# Mutating an antibody Fv against a Geobacteraceae Hpt domain protein

The target is an Hpt domain-containing protein from Geobacteraceae, possibly just one domain of it: MKNAEKSDRIVVQVDAEIQEAIPFFLELRKKNIAEIMTALNDKDYDQVKRLGHNIKGSGGSYGFDEVSRIGLDLETAALEQNDNAMRNLTGELEDYLARVEIVYV

The starting binder is an antibody Fv: VH: QVQLQQPGAELVRPGASVKLSCKASGYTFTDHPINWFKQRPDQGLEWIGRIVTRKGVAHYNQKFKDKAILTVDRSSSTAYMQLSSLTSEDSAVYYCTRIDYLGYDGNPYDYWGQGTSVTVSS VL: DVVMTQTPLSLPVSLGDQASISCRSSQTLLLGDLGSFLHWYLQKPGQSPKLLIYKASDRASGVPDRFSGSGSGTDFTLKISRVEAEDLGVYFCSQGLQDPYTFGGGTKLEIK

Here is the predicted structure of the unmutated complex.
Amino acid sequence: MKNAEKSDRIVVQVDAEIQEAIPFFLELRKKNIAEIMTALNDKDYDQVKRLGHNIKGSGGSYGFDEVSRIGLDLETAALEQNDNAMRNLTGELEDYLARVEIVYV
Amino acid sequence: QVQLQQPGAELVRPGASVKLSCKASGYTFTDHPINWFKQRPDQGLEWIGRIVTRKGVAHYNQKFKDKAILTVDRSSSTAYMQLSSLTSEDSAVYYCTRIDYLGYDGNPYDYWGQGTSVTVSS
Amino acid sequence: DVVMTQTPLSLPVSLGDQASISCRSSQTLLLGDLGSFLHWYLQKPGQSPKLLIYKASDRASGVPDRFSGSGSGTDFTLKISRVEAEDLGVYFCSQGLQDPYTFGGGTKLEIK
């Protein structure tokens, strides 16, 4: 029901050839949100940096450029130890993942 | 409960065509692509292609692009594969499938039709 | 095409034996941080194939823990720790990351 509560969908077109991997990609990014929140609560900004770096590198291959941008911004915010920015970016990632609609082509 | 229903057998003559059906039930047909596989006796499986049921767009193994045509009828939740210019090499069991390696509950779900045995003989 | 090579083609066993089946792909099946997209199917006589192991090592629902998958990248192994009569049939490895989707040639597990 969470997806039904969003007002706008973000359409991402994905090559049907790689369709079996996409649910695993999205699920792993959702696990990253929980990992980032744990790291933030522990003030482990090195871990947030590592997670941001991995997220940054992950999205482009699957057509999720917004995921990669958020990953880069998380990495930058972690280097600056900007806790508020990291929390806001994590919220952006969560919102993005809840709004995305996959269209296989 | 998800089911893919296929006719059990087809006997056809060389040079003819046959249209195989795969009737889906128990789920929203347009949410999941359908794949087709060929299995000859004592041989492995070959992927023929997939059809994206929402848009009716098919993707083919190049080996089968001049042999098979995949279509859907969304109103009856049925996928079709037409095989043309049949030869003895086309005698096989043909499966339609829907396979989700990450389902709604985190578990995989693989759904196979029971297969249609096509026999091409004079 | 990704070539999937299974060995052995025939594996005679006694009930209770350990069995081991190898699958090698001609290209890596590792996809970044998502794991290796190598799957194992069992086809019992007269039946459609049925998923057994997915992503190299994860058991499908209802698959007993005597089945285990291992490996990464290009080299994969399926093990059955104690073969039971219900395990007899043909085992296939498969990949679905690149069109055309491809299968290994199969391994027939049978009673000696």

The site is largely helical. Target residues A21, P23, F24, F25, L28 and Y62 offer hydrophobic surface, alongside polar Q19 and charged E20, E27 and R29. A target loop contributes A16 and E17, and a strand runs from E101 to V105.

Binder residues are marked VH or VL and numbered sequentially along each chain. Every structure and binding outcome here is computed, and nothing has been measured. Each mutant is compared with the reference, the best design so far, which is initially the starting Fv.

## VH R50Y and VL Y101F

Q: How does the Fv fare with VH R50Y in CDR-H2 and VL Y101F in CDR-L3?

A: It is predicted to bind far worse. VH R50 originally rests against target A16, while VL Y101 grazes target A16 and Q19. The mutant gives up a positive charge and a hydroxyl, and it cannot be placed reliably on the target. Either mutation could be responsible.

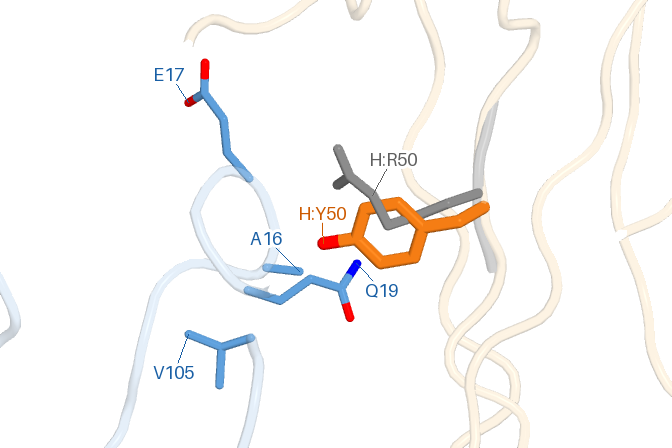
VH R50Y is overlaid on the reference pose near target A16, E17, Q19 and V105, with the old side chain gray, the new one orange and target residues blue. Each close-up shows one of several predicted models, with close polar atoms joined by dashes; a bond that most other predictions lack is treated as absent in the text.

## VH R54Y and VL G96S

Q: What happens with VH R54Y in CDR-H2 and VL G96S in CDR-L3?

A: The pair is a large predicted loss. VH R54 only brushes target I102, as VL G96 does target E17 and E20. Glycine can allow backbone shapes that serine resists, but the mutant's placement is uncertain, and these faint contacts do not explain the result.

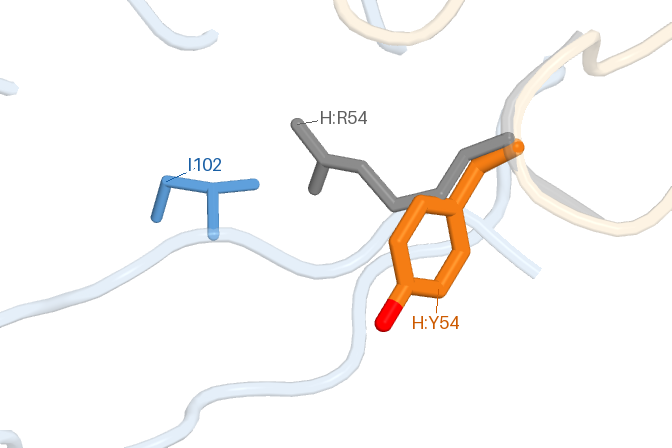
VH R54Y is overlaid on the reference pose beside target I102.

## VH L102P and VL L31Y

Q: What comes of replacing two leucines, with VH L102P in CDR-H3 and VL L31Y in CDR-L1?

A: The mutant scores far below the reference. VH L102 lies against target P23, F24 and E27, and VL L31 against target Y62. No dependable complex emerges after the swaps. Proline may distort its loop, or tyrosine may crowd its neighbors.

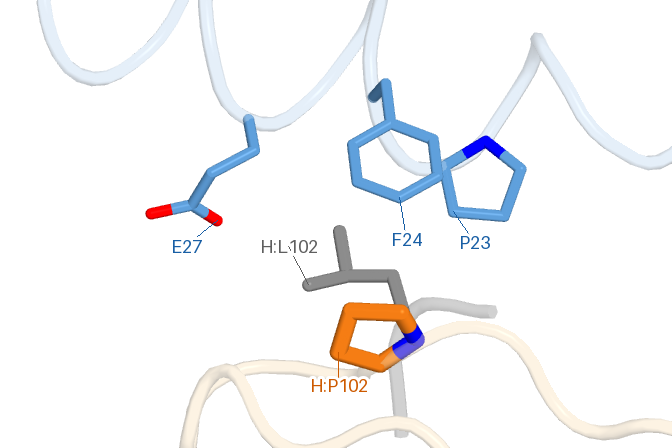
VH L102P is overlaid on the reference pose with target P23, F24 and E27.

## VH L102F

Q: What does VH L102F do alone?

A: It is strongly disfavored by the calculation. Leucine's fit against target P23, F24 and E27 gives way to an uncertain binding mode. Phenylalanine is also hydrophobic, so leucine's smaller, branched shape probably matters here.

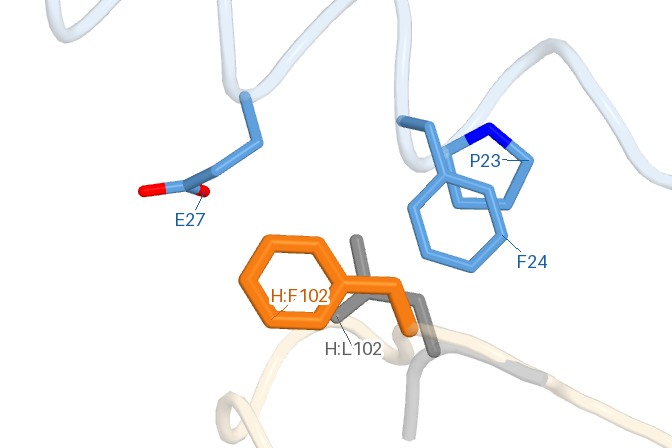
VH L102F appears with target P23, F24 and E27.

## VH Y101G and VL D99H

Q: How do VH Y101G in CDR-H3 and VL D99H in CDR-L3 affect the design?

A: Together they are predicted to be very harmful. VH Y101 covers target E20 and F24, while VL D99 touches target E17 and makes a backbone hydrogen bond with it. The mutant has no clear placement. Histidine removes an acid beside an acid, but glycine removes an entire ring, a plausible cost that this pair cannot isolate.

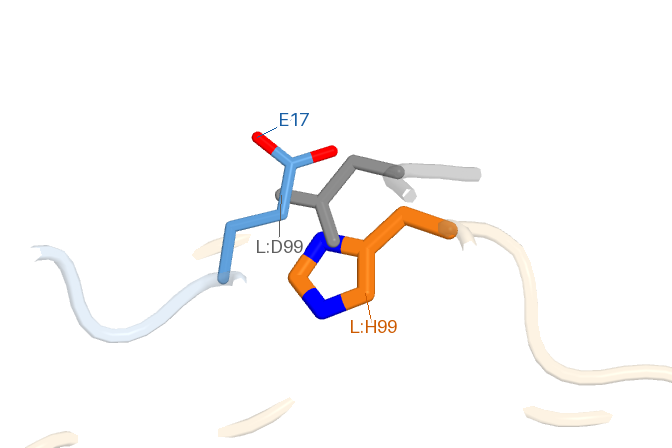
VL D99H is shown beside target E17.

## VH V52I and VL L97F

Q: What is the effect of two larger side chains, VH V52I in CDR-H2 and VL L97F in CDR-L3?

A: The result is a large predicted loss. VH V52 skims target A16 and Y104, and VL L97 skims target E17 and E20. Extra bulk might disturb the loops, but the modelled complex is too uncertain to tell.

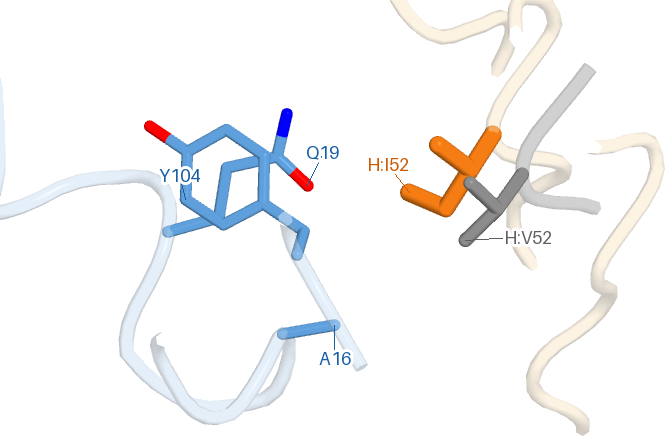
VH V52I appears with target A16, Q19 and Y104.

## VH K55Y

Q: What does VH K55Y do in CDR-H2?

A: It is predicted to be harmless, scoring about level with the reference. Lysine grazes target V103 and V105, whereas tyrosine settles against V103. Meanwhile, VH R50 loses its packing against target A16, and VL D99 loses its backbone hydrogen bond to target E17. These changes may cancel out, and the mutation is not carried forward.

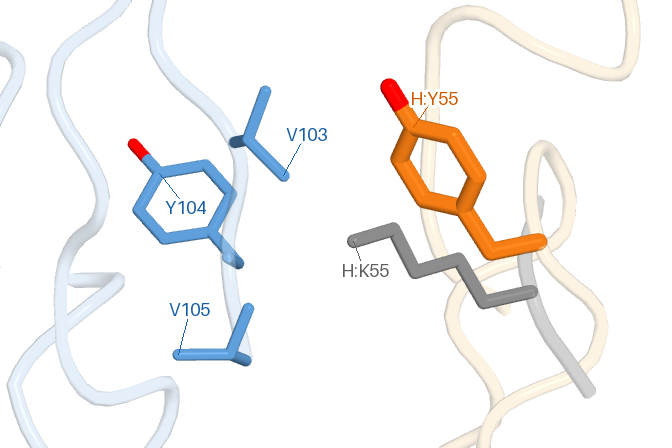
VH K55Y is shown with target V103, Y104 and V105.

## VL L97N and VL Y101F

Q: How does CDR-L3 respond to VL L97N and VL Y101F?

A: The mutant scores below the reference. VL N97 packs against target E20 and forms a backbone hydrogen bond with it, where leucine makes only light contact. VL F101, however, loses tyrosine's light touch on target A16 and Q19. An added hydrogen bond does not guarantee a predicted gain.

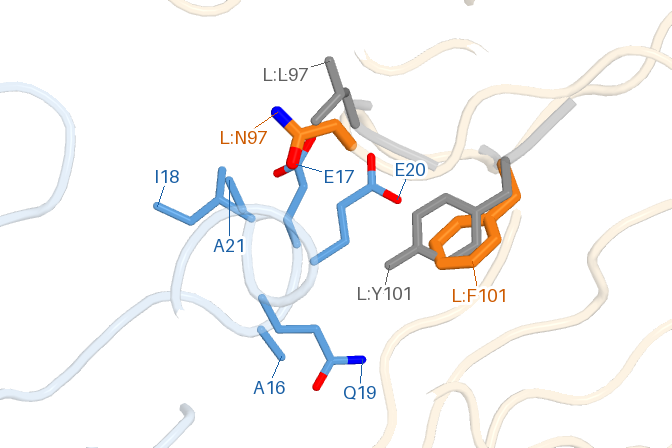
VL L97N and VL Y101F appear with target residues A16 through A21.

## VH R50N and VL Y54G

Q: What follows from pairing VH R50N with the framework mutation VL Y54G?

A: This Fv is predicted to bind far worse. In the reference, VH R50 meets target A16 and VL Y54 leans on target F24. Shortening both may remove support at separate parts of the site, although no trustworthy pose is available to show it.

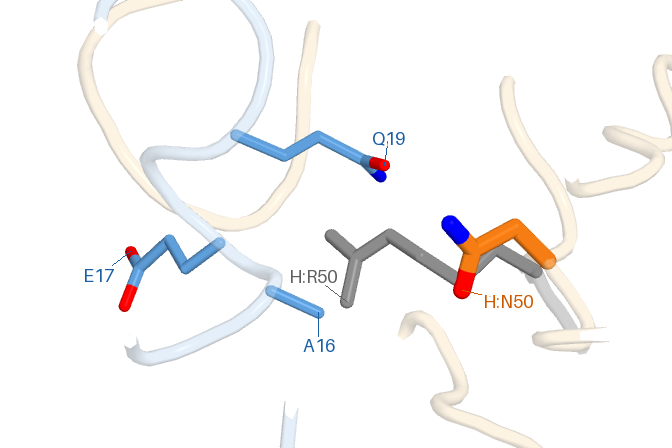
VH R50N is overlaid on the reference pose near target A16, E17 and Q19.

## VL Q98H

Q: How does VL Q98H fare in CDR-L3?

A: It is heavily disfavored by the calculation. Glutamine only brushes target E17, yet with histidine the Fv has no reliable position on the target. So slight a contact does not explain the loss.

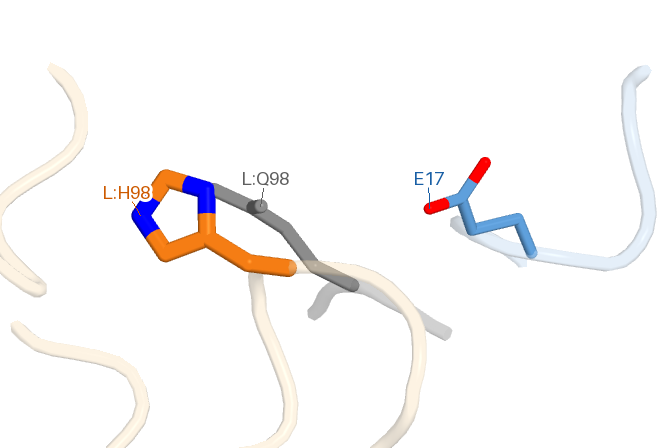
VL Q98H is overlaid on the reference pose beside target E17.

## VH D31N and VL D99L

Q: What happens when two acids are replaced, through VH D31N in CDR-H1 and VL D99L in CDR-L3?

A: The mutant is predicted to bind better and becomes the reference. VL L99 still packs against target E17, without the aspartate's backbone hydrogen bond but also without its negative charge. VH R50 trades packing on target A16 for a hydrogen bond to its backbone, and now both hydrogen bonds to and rests against target Q19.

Relief of charge repulsion is a likely explanation. VH position 31 has no stable target contact before or after, though an indirect contribution cannot be excluded.

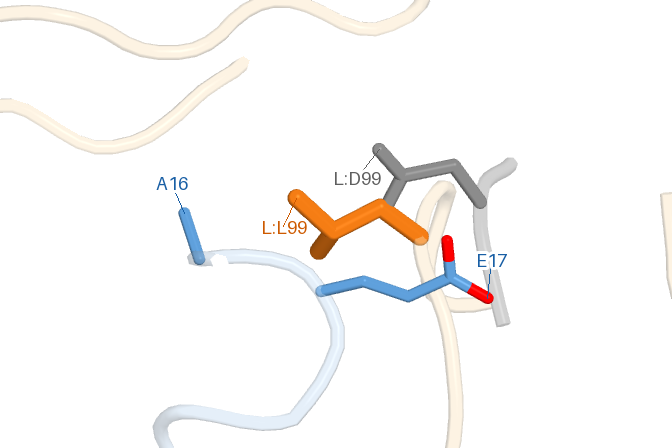
VL D99L is shown with target A16 and E17.

## VH K55Y in the VH N31, VL L99 background

Q: What does VH K55Y do in this reference?

A: It scores above the reference and is kept. Here lysine has no lasting target contact, while tyrosine just reaches target E101. That light touch hardly explains the predicted gain. Since the same mutation is neutral in the starting Fv, its value seems to depend on the background.

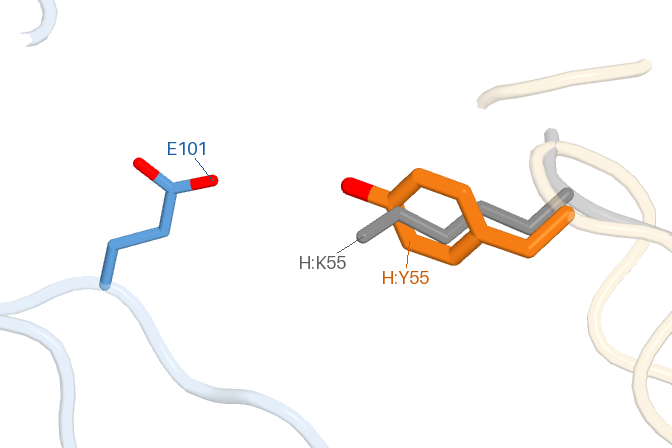
VH K55Y appears beside target E101.

## VH T53P and VL Q98H

Q: What comes of combining VH T53P in CDR-H2 with VL Q98H?

A: The pair is favored by the calculation, and both mutations join the reference. VH position 53 makes no steady contact as either residue, and VL H98 grazes target E17 just as glutamine does, so these contacts offer no explanation. Proline might steady CDR-H2. VL Q98H alone is a large predicted loss in the starting Fv, so its partner or the earlier mutations may alter its effect.

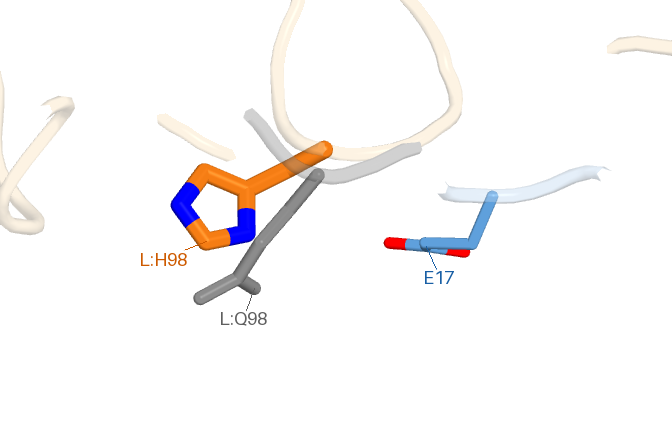
VL Q98H is shown beside target E17.

## VL L34F

Q: How does VL L34F fare in CDR-L1?

A: It is predicted to be very harmful. VL L34 nestles against target F24, F25 and L28, whereas the mutant finds no convincing pose. A rigid ring probably fits poorly in a space that suits leucine.

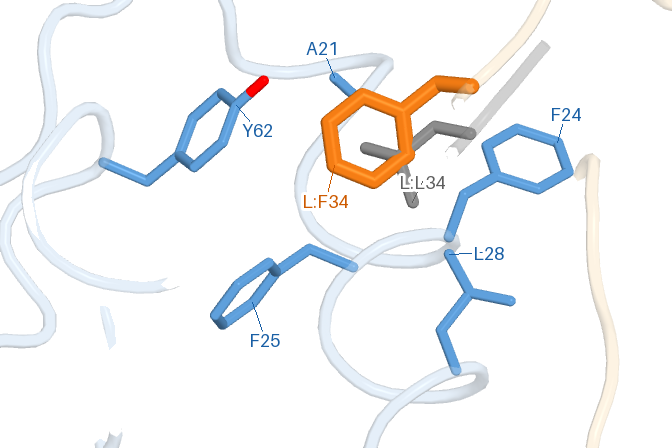
VL L34F appears with target A21, F24, F25, L28 and Y62.

## VH R50Y and VH Y101M

Q: What is the effect of VH R50Y together with VH Y101M?

A: The mutant scores far below the reference. VH Y50 keeps the hydrogen bonds to target Q19 and the A16 backbone, and VH M101 still covers target E20 and F24. VL H39 gains packing against target E20, while VH Y55 loses a hydrogen bond that it makes to target E101 in the current reference. Such similar contacts leave the size of the loss unexplained, though arginine's charge or the VH Y101 ring may matter.

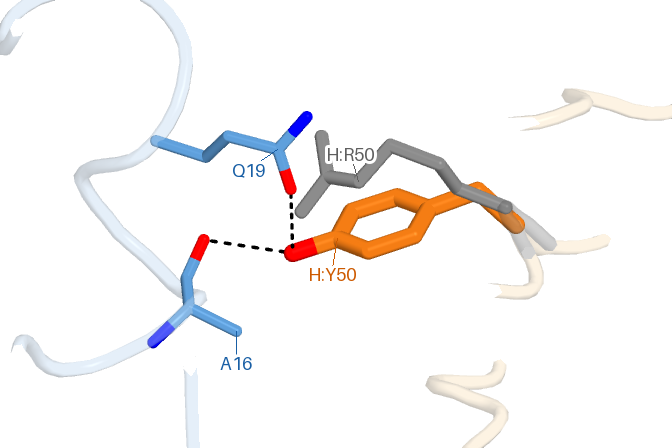
VH R50Y is shown with target A16 and Q19.

## VL F37Y and VL Y54K

Q: What happens with VL F37Y in CDR-L1 and VL Y54K in the framework?

A: They bring a large predicted loss. VL F37 spans target E20, A21 and F24, but tyrosine retains only F24. VL K54 loses the original ring's contact with target F24, and the Fv adopts a different pose. Both mutations add polarity, which may suit this hydrophobic patch poorly.

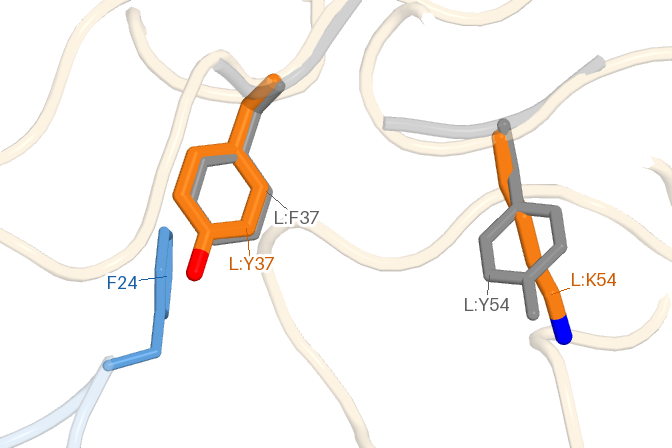
VL F37Y and VL Y54K appear around target F24, with the old binder overlaid on the new pose.

## VH R50A and VL Y101E

Q: How does the design fare with VH R50A and VL Y101E?

A: It is predicted to bind far worse. VH A50 loses arginine's hydrogen bonds to target A16 and Q19, and VL E101 loses tyrosine's faint contact with target E20. VL H39 gains packing on target E20, but VL L99 loses the backbone hydrogen bond to target E17 that it has in the current reference. Both mutations also make the Fv more negative near an acidic surface, which may add to the cost.

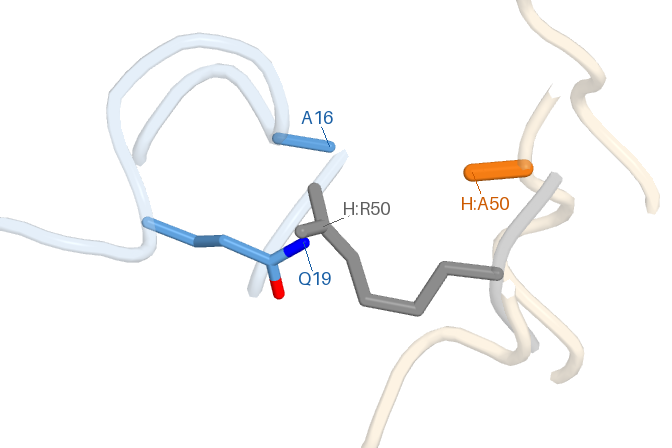
VH R50A is shown with target A16 and Q19.

## The final design and what the target wants

The best design carries VH D31N, T53P and K55Y with VL Q98H and D99L, and is predicted to bind far better than the start.

Its sequence is: VH: QVQLQQPGAELVRPGASVKLSCKASGYTFTNHPINWFKQRPDQGLEWIGRIVPRYGVAHYNQKFKDKAILTVDRSSSTAYMQLSSLTSEDSAVYYCTRIDYLGYDGNPYDYWGQGTSVTVSS VL: DVVMTQTPLSLPVSLGDQASISCRSSQTLLLGDLGSFLHWYLQKPGQSPKLLIYKASDRASGVPDRFSGSGSGTDFTLKISRVEAEDLGVYFCSQGLHLPYTFGGGTKLEIK

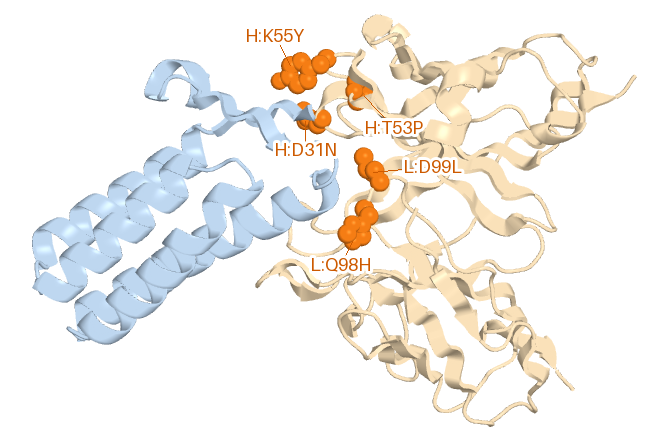
The final complex shows the target in pale blue and the binder in pale orange, with side chains that differ from the start as orange spheres.

The predictions favor close packing around target F24, supplied by aromatic VH Y101, VL F37 and VL Y54, together with VH L102, VL L34 and VL K55. Leucine is strongly preferred to phenylalanine at VH 102 and VL 34, each tested alone. VL L31 extends the hydrophobic contact to target Y62.

Polar partners complete the modelled interface. VL D33 forms a salt bridge with target R29, and hydrogen bonds link VL H39 to target E20, VH Y55 to target E101, and VH R50 to target Q19 and the A16 backbone. Beside target E17, the favored designs carry neutral VL L99 in place of an acid.

The calculations argue against enlarging the central leucines, stripping the rings around target F24, or placing negative charge near target E17 and E20. Every mutant lacking VH R50 is also strongly disfavored, though each carries a second mutation. At lightly contacting positions such as VH 55 and VL 98, the predicted outcome depends on the rest of the Fv, so a mutation there is worth retesting when the background changes.